The target is the pectinesterase inhibitor domain-containing protein of Brassica cretica.

Target sequence: MDKKASHGIELPLRDCIKLYTDGKDYLNQALKNVKSSNYRNASVHLSAALDAPTTCETGFKETIHKKSPVAKVNKALFQKILIPLAFSNMM

Starting minibinder sequence: MLTKKQILLILSLMFVFYPEMPSSDIKKYLKIIKKQFKNEKDIEKFFEKNLPPEDVKFGKEILKKV

In silico complex, binder last:
């Protein structure tokens, strides 16, 4: 008999942690791009970093068909990334 | 010397990392930015004019650490 996931949210929550780790790497790459005045690549990496909060929310919706326990964190993170993305696009 | 757009891009990116920010890079850029203003009050006015309220709060908090 297969061992059942402990709370039904363990797998999507683990996926979100990996997404946040990858998103942090994209944000660090964007910082490196800004240091070298490479604003086009900064925009690319900032756009990629937006995948972390959006895919995290989609994963919960598809897995347990309800709002994630980290929805407020994802909304805040998405909104925070949009600001430097807008500035990099205006460069 | 950094342009206004460069300052805003750097600050807004720094605020995404706050409070877990990589301290050496952030500290370096904040020192450069601070040199372009005559005093902390002028920096705070710049934040208030150009950043959303939450980021203004973060900017003021970070200034106290540098």
């Amino acid at each position: 008999m297969d061992k059942k996931a402990s709370h039904g949210i363990e797998l999507p929550l683990r996926d979100c942690i990996k997404l946040y780790t990858d998103g942090k790497d994209y944000l660090n790459q964007a910082l490196k791009n800004v240091k070298s005045s490479n604003y086009r690549n900064a925009s690319v990496h900032l756009s990629a970093a937006l995948d972390a909060p959006t895919t995290c929310e989609t994963g919960f919706k598809e897995t347990i068909h309800k709002k994630s326990p980290v929805a407020k964190v994802n909304k805040a993170l998405f909104q925070k990334i949009l600001i430097p993305l807008a500035f990099s696009n205006m460069m | 010397m950094l342009t206004k757009k460069q300052i805003l891009l750097i600050l807004s990116l720094m605020f995404v990392f706050y409070p877990e920010m990589p301290s050496s890079d952030i500290k370096k850029y904040l020192k450069i930015i601070k040199k372009q203003f005559k005093n902390e009050k002028d920096i705070e006015k710049f934040f208030e004019k150009n950043l959303p309220p939450e980021d203004v709060k973060f900017g003021k908090e970070i200034l106290k650490k540098v």

All structures and binding outcomes here are computed predictions, not measurements.

Quick sanity check on the binder substitutions Asp25Glu + Lys65Glu: gain, loss, or wash?

Prediction: Gain, and this mutant becomes the reference. Glu25, in helix 2, keeps the salt bridge to target Lys35 but stops packing against it, while position 65 makes no lasting contact either way. Binder Leu13 newly meets target Ala30, Val34 and Pro84, which may explain the gain, though neither substitution can be credited alone.

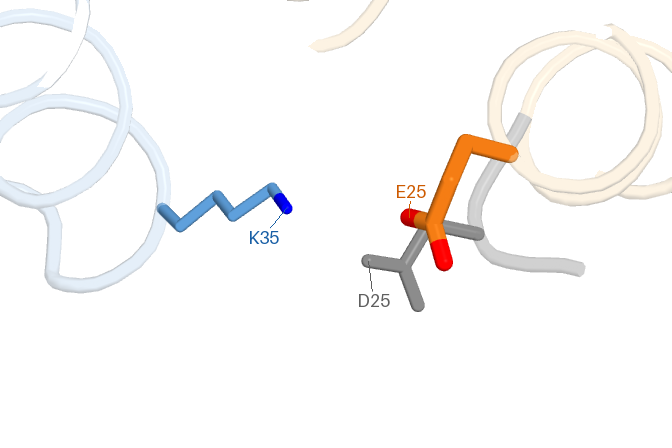
Asp25Glu beside target Lys35, with the old binder overlaid on the new pose, the old side chain gray, the new orange and the target blue. The close-ups each come from a single predicted structure, whose polar contacts are dashed; the description keeps to bonds found in a majority of the models.

Is it true that Ser23Asp + Asp55Leu would leave binding unaffected?

Prediction: Yes, modelled binding is essentially unaffected, so the reference stays. Loop position 23 has no steady partner before or after. Leu55, in helix 4, finds a hydrophobic one in target Ile83, but binder Pro52 loses that same residue, suggesting an even trade.

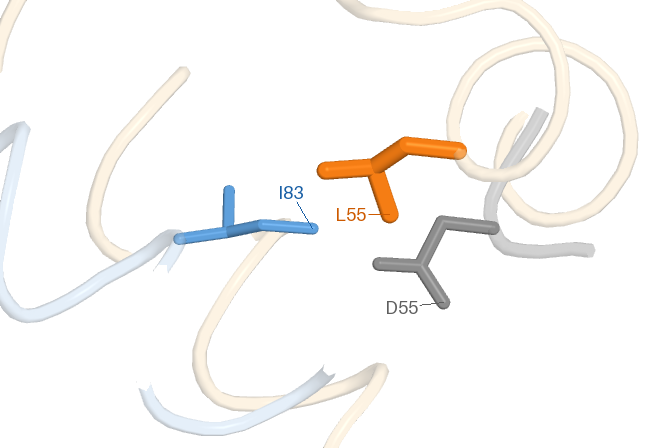
Asp55Leu beside target Ile83.

Does the Leu13Ile + Leu51Ala mutant hold on to the target more tightly?

Prediction: Seemingly not; its expected grip loosens greatly, and no reliable pose emerges. Leu13, in helix 1, sat among target Ala30, Leu31, Val34 and Pro84, while loop residue Leu51 grazed target Ile83 and Phe87. Isoleucine's branching near the backbone may fit poorly, or alanine may leave a gap.

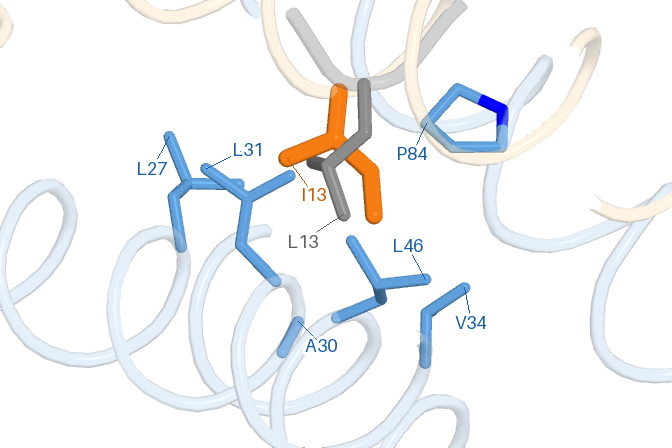
Leu13Ile among target Ala30, Leu31, Val34 and Pro84.

Would swapping the reference for Leu9Met + Leu51Met improve our hit?

Prediction: No, a large setback. Met9 touches the same target residues as leucine, including Val34, Tyr39 and Phe87, while Met51 loses the loop's light contact. The contacts hardly explain so large a drop, though flexible methionines may cost more to hold in place.

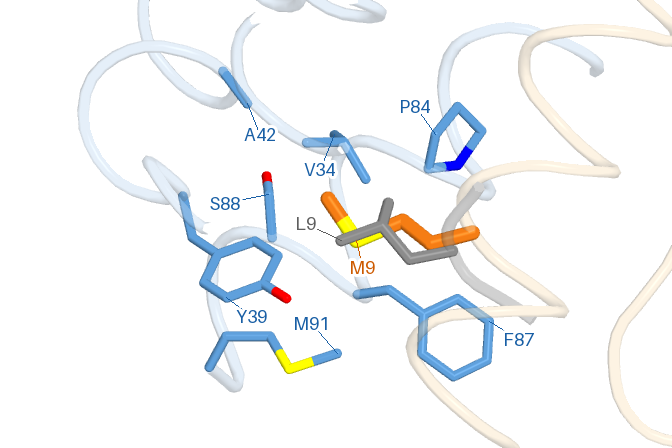
Leu9Met against target Val34, Tyr39, Pro84 and Phe87.

A quick check on Tyr29Phe + Lys57Glu: gain, loss, or wash?

Prediction: A large loss, with no dependable bound structure. Binder Tyr29 lay against target Lys35, and binder Lys57 had no steady partner. Removing the hydroxyl or reversing the charge could be responsible.

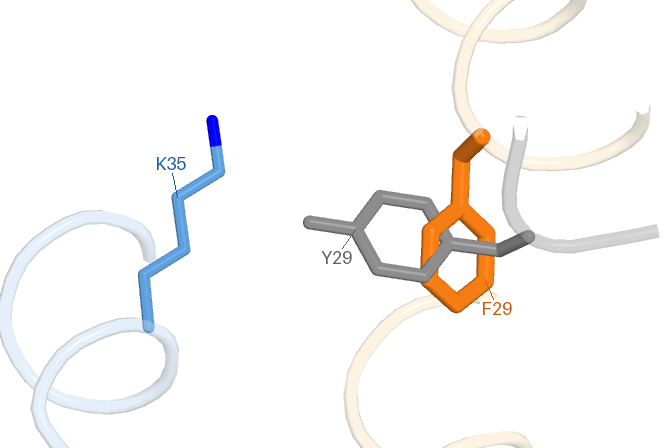
Tyr29Phe beside target Lys35.

Is it true that Leu13Phe + Leu51Phe would make no difference to binding?

Prediction: No, computed binding drops sharply. Phe13 keeps leucine's partners and adds target Leu46, and Phe51 rests on target Phe87. However, binder Met14 and Pro52 lose target Leu31 and Ile83, respectively, so the bulky rings may push their neighbours away.

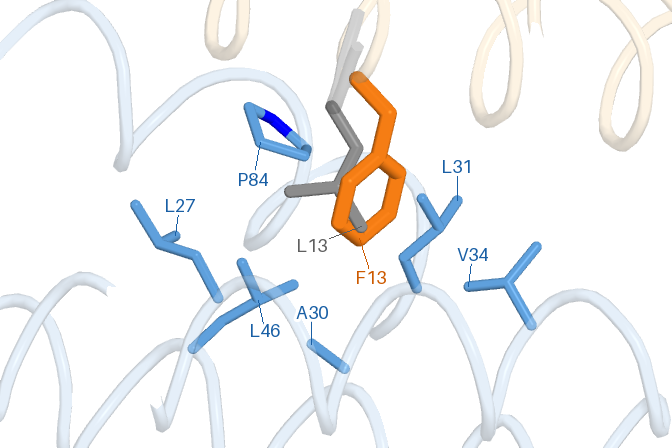
Leu13Phe among target Leu31, Val34, Leu46 and Pro84.

Does Leu51Tyr + Glu54Lys grip the target more tightly?

Prediction: Seemingly not; its modelled hold is far weaker and its placement uncertain. Binder Leu51 brushed target Ile83 and Phe87, and binder Glu54 brushed target Lys80. Tyrosine may crowd the loop, and the new lysine may repel the target's.

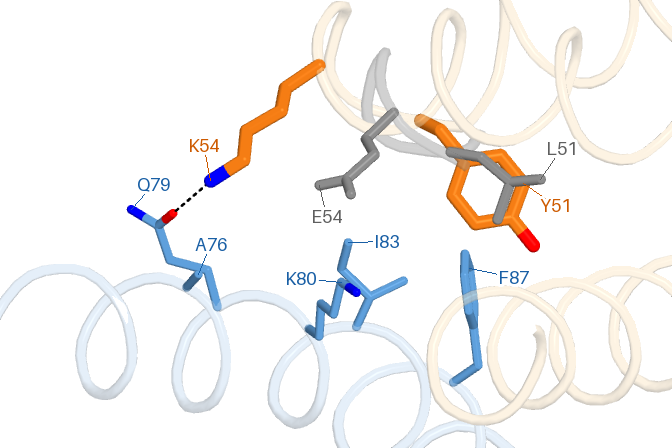
Leu51Tyr + Glu54Lys near target Lys80, Ile83 and Phe87.

Would replacing the reference with Leu9Phe + Leu51Asp be an improvement?

Prediction: No, a major setback, without a trustworthy pose. Binder Leu9 was surrounded by target residues including Val34, Tyr39, Pro84 and Phe87, perhaps leaving no room for a ring. Asp51 would also bring a charge to a hydrophobic edge.

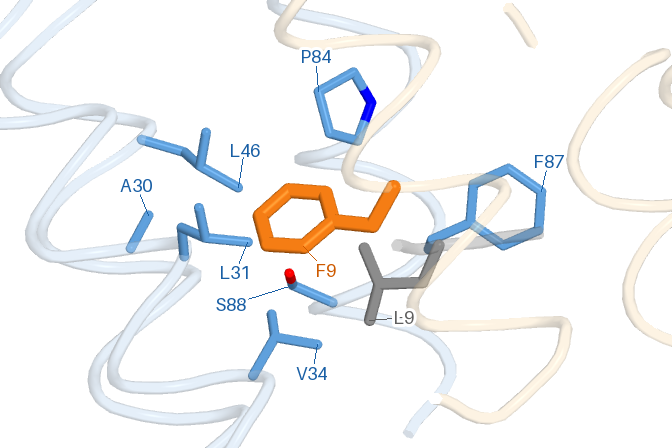
Leu9Phe among target Val34, Pro84, Phe87 and Ser88.

Quick sanity check on Lys5Met + Leu51Tyr: gain, loss, or wash?

Prediction: A large loss. Met5, in helix 1, keeps target Met91 and adds Phe87, while Tyr51 settles on target Ile83. Binder Met14 loses target Leu31, but the contacts offer no clear explanation. Every mutant replacing Leu51 has fared badly, which suggests leucine suits this loop, although it is never changed alone.

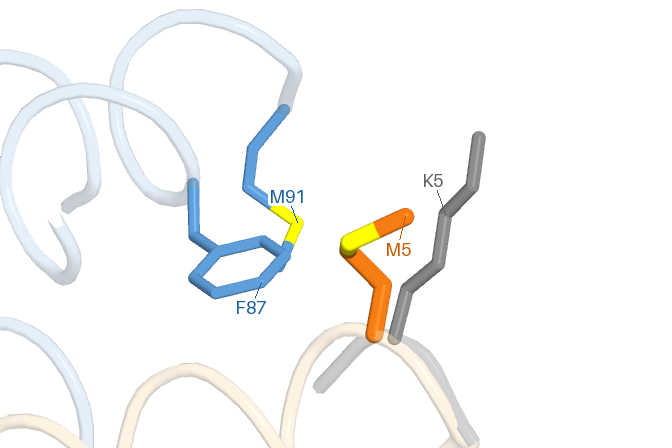
Lys5Met beside target Phe87 and Met91.

Is it true that binding would be unaffected by Leu13Gly + Phe17Val?

Prediction: No, expected binding falls steeply, and the complex cannot be placed reliably. Glycine removes the side chain that met target Leu31 and Val34, and may destabilize helix 1. Valine probably cannot span target Leu27 and Asn28 as binder Phe17 did.

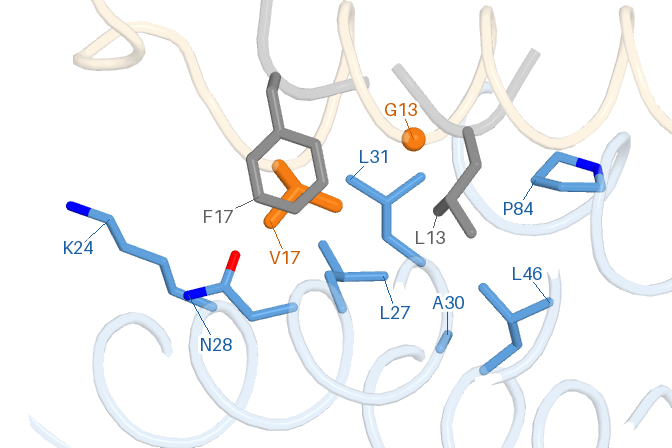
Leu13Gly + Phe17Val facing target Leu27, Asn28, Leu31 and Pro84.

Does the Met21Pro + Asp55Leu mutant hold on more tightly?

Prediction: Seemingly yes, and the predicted gain makes it the reference. Pro21 gives up methionine's faint touch on target Leu31, while Leu55 reaches target Ile83, which aspartate did not. Binder Phe15 now packs against target Lys80, and binder Tyr18 forms a backbone hydrogen bond to it. Asp55Leu was neutral alongside Ser23Asp, so its companion seems to matter; proline may stiffen the loop usefully.

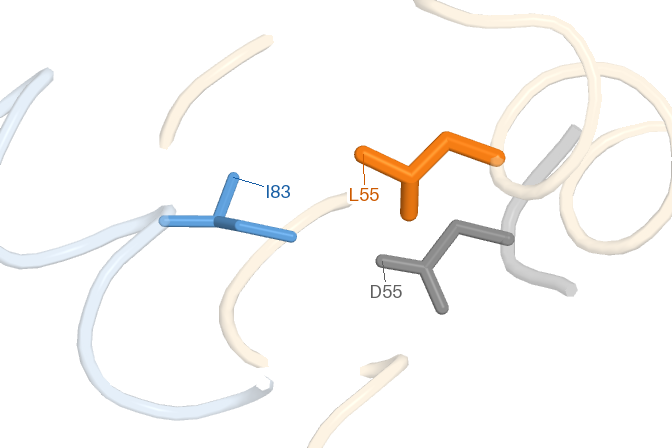
Asp55Leu next to target Ile83.

Would swapping the reference for Leu13Ile + Phe17Tyr improve our hit?

Prediction: No, a large setback. Ile13 keeps leucine's partners, and Tyr17 trades target Asn28 for packing on target Lys24 and a hydrogen bond to its backbone. Binder Ser12 loses target Ile83 and Phe87, so helix 1 may sit less well despite the new bond.

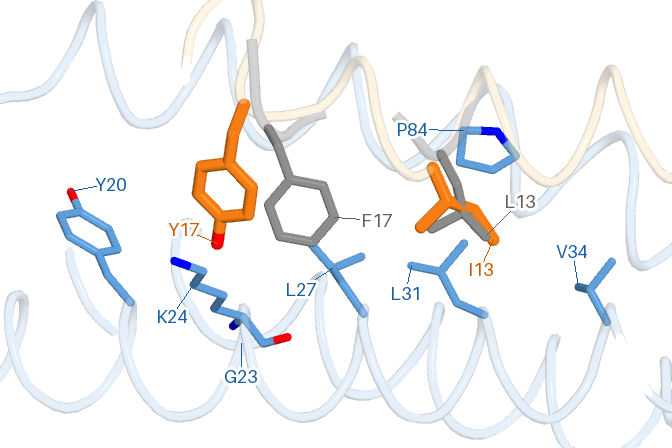
Leu13Ile + Phe17Tyr facing target Lys24, Leu27, Leu31 and Pro84.

A quick check on Val16Ser + Tyr18Asp: gain, loss, or wash?

Prediction: A large loss, leaving no credible pose. Binder Val16 nestled among target Leu27, Lys80, Ile81 and Pro84, a largely nonpolar site that probably suits serine poorly. Asp18 may also disturb the loop that hydrogen-bonded to target Lys80.

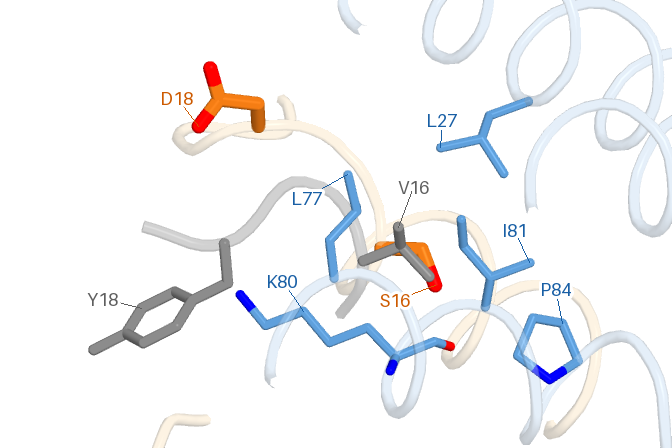
Val16Ser + Tyr18Asp near target Leu27, Lys80, Ile81 and Pro84.

Is it true that Leu13Met + Val16Ala would leave binding unchanged?

Prediction: No, modelled binding drops a long way. Met13 gains target Val34 but loses Leu27 and Leu46, and Ala16 no longer reaches target Ile81 or Pro84. Both remain nonpolar, so size and shape appear to matter too.

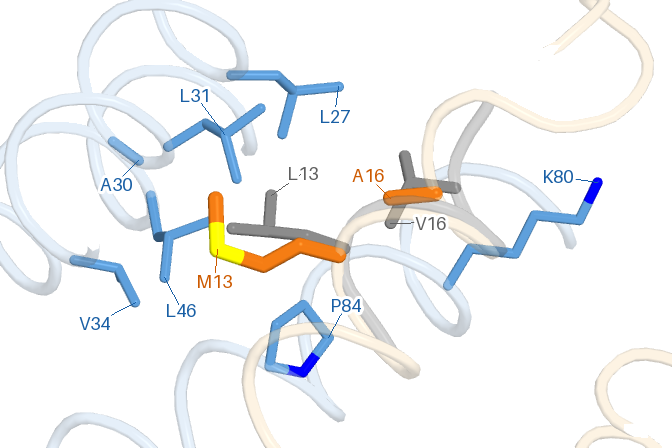
Leu13Met + Val16Ala among target Leu27, Val34, Leu46 and Pro84.

Does Leu13Lys + Tyr29Phe hold the target more firmly?

Prediction: Seemingly not; its computed grip is far looser, with no settled pose. Lys13 would bury a charge where leucine met target Leu27, Leu31 and Leu46, which is probably costly. Phe29 also removes a hydroxyl near target Lys35.

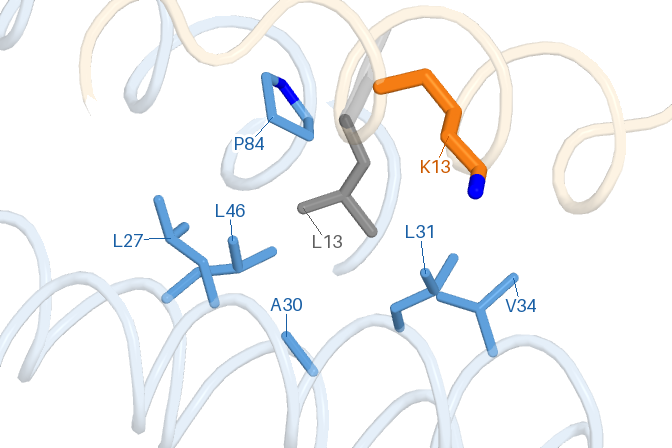
Leu13Lys among target Leu27, Leu31, Leu46 and Pro84.

Would trading the reference for Leu8Phe + Leu13Lys improve our hit?

Prediction: No, a severe setback, again with an uncertain pose. Binder Leu8 leaned on target Phe87, and what a ring does there is unresolved. Lys13, shared with the previous mutant and aimed at a hydrophobic site, is the likelier cause.

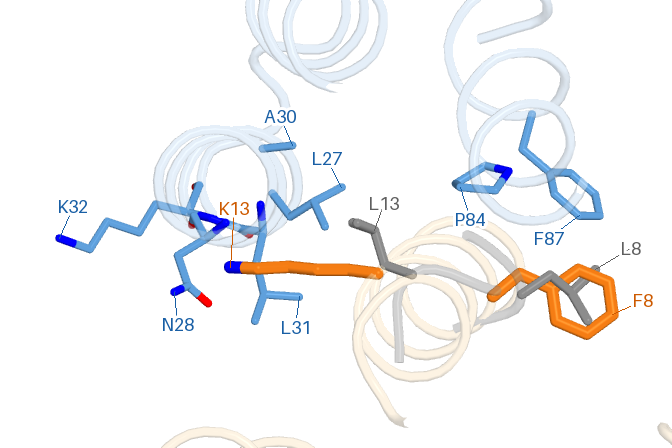
Leu8Phe + Leu13Lys overlaid on the reference pose, near target Leu31, Pro84 and Phe87.

Quick sanity check on Ser23Asp + Glu25Asp: gain, loss, or wash?

Prediction: Gain, and both substitutions are kept. Binder Ser23 had no steady partner and Glu25 only grazed target Leu31; now both aspartates form salt bridges with target Lys35. Binder Lys5 gains a hydrogen bond to the backbone of target Met90, though backbone bonds to target Lys80 disappear. Asp23 found no partner earlier, so its role may depend on Asp25 or Pro21.

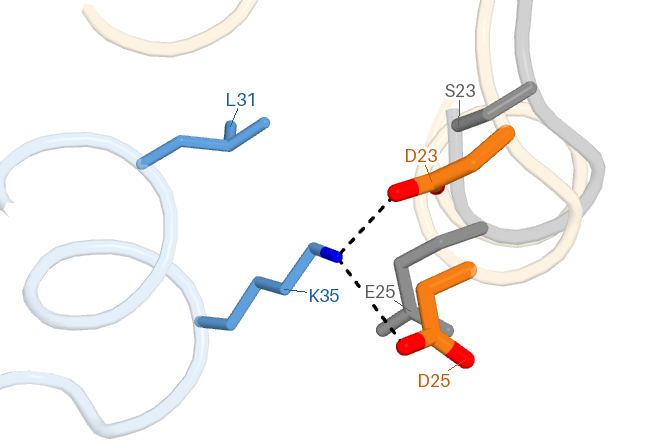
Ser23Asp + Glu25Asp near target Leu31 and Lys35, with the old binder overlaid on the new pose.

The best design carries Met21Pro + Ser23Asp + Asp55Leu + Lys65Glu, with position 25 back to aspartate. It is predicted to bind far better than the start, through a confidently modelled interface.

Final sequence: MLTKKQILLILSLMFVFYPEPPDSDIKKYLKIIKKQFKNEKDIEKFFEKNLPPELVKFGKEILKEV

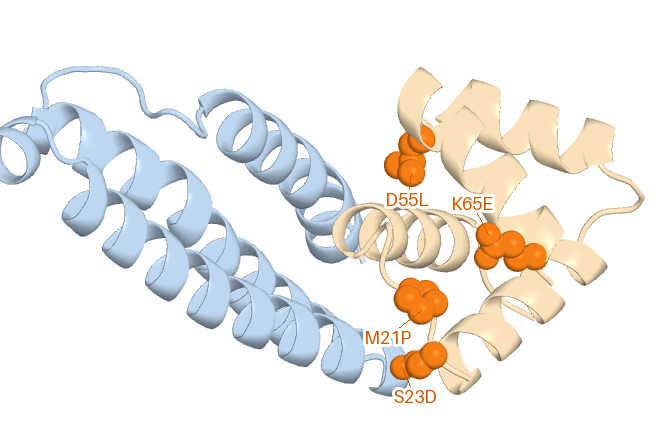
The final complex, with the target pale blue, the binder pale orange and side chains that differ from the start as orange spheres.

The predictions favor a binder whose first helix lays Leu9, Leu13, Val16 and Phe17 along the hydrophobic surface formed by target Leu27, Leu31, Val34, Pro84 and Phe87. Binder Leu8 and the small Ser12 add packing, while binder Lys5 and Gln6 hydrogen-bond to target Met90 and Tyr39.

Around that core, they favor aspartates at binder positions 23 and 25 for target Lys35, with binder Tyr29 hydrogen-bonding to that lysine's backbone. Leucines at binder positions 51 and 55 cover target Phe87 and Ile83, and proline seems to suit binder position 21.

They disfavor mutants that put charge, extra bulk or altered shape at binder positions 9 or 13, shrink Val16, replace Leu51 or remove the Tyr29 hydroxyl. Because the substitutions come in pairs, each of these single-position preferences remains an inference.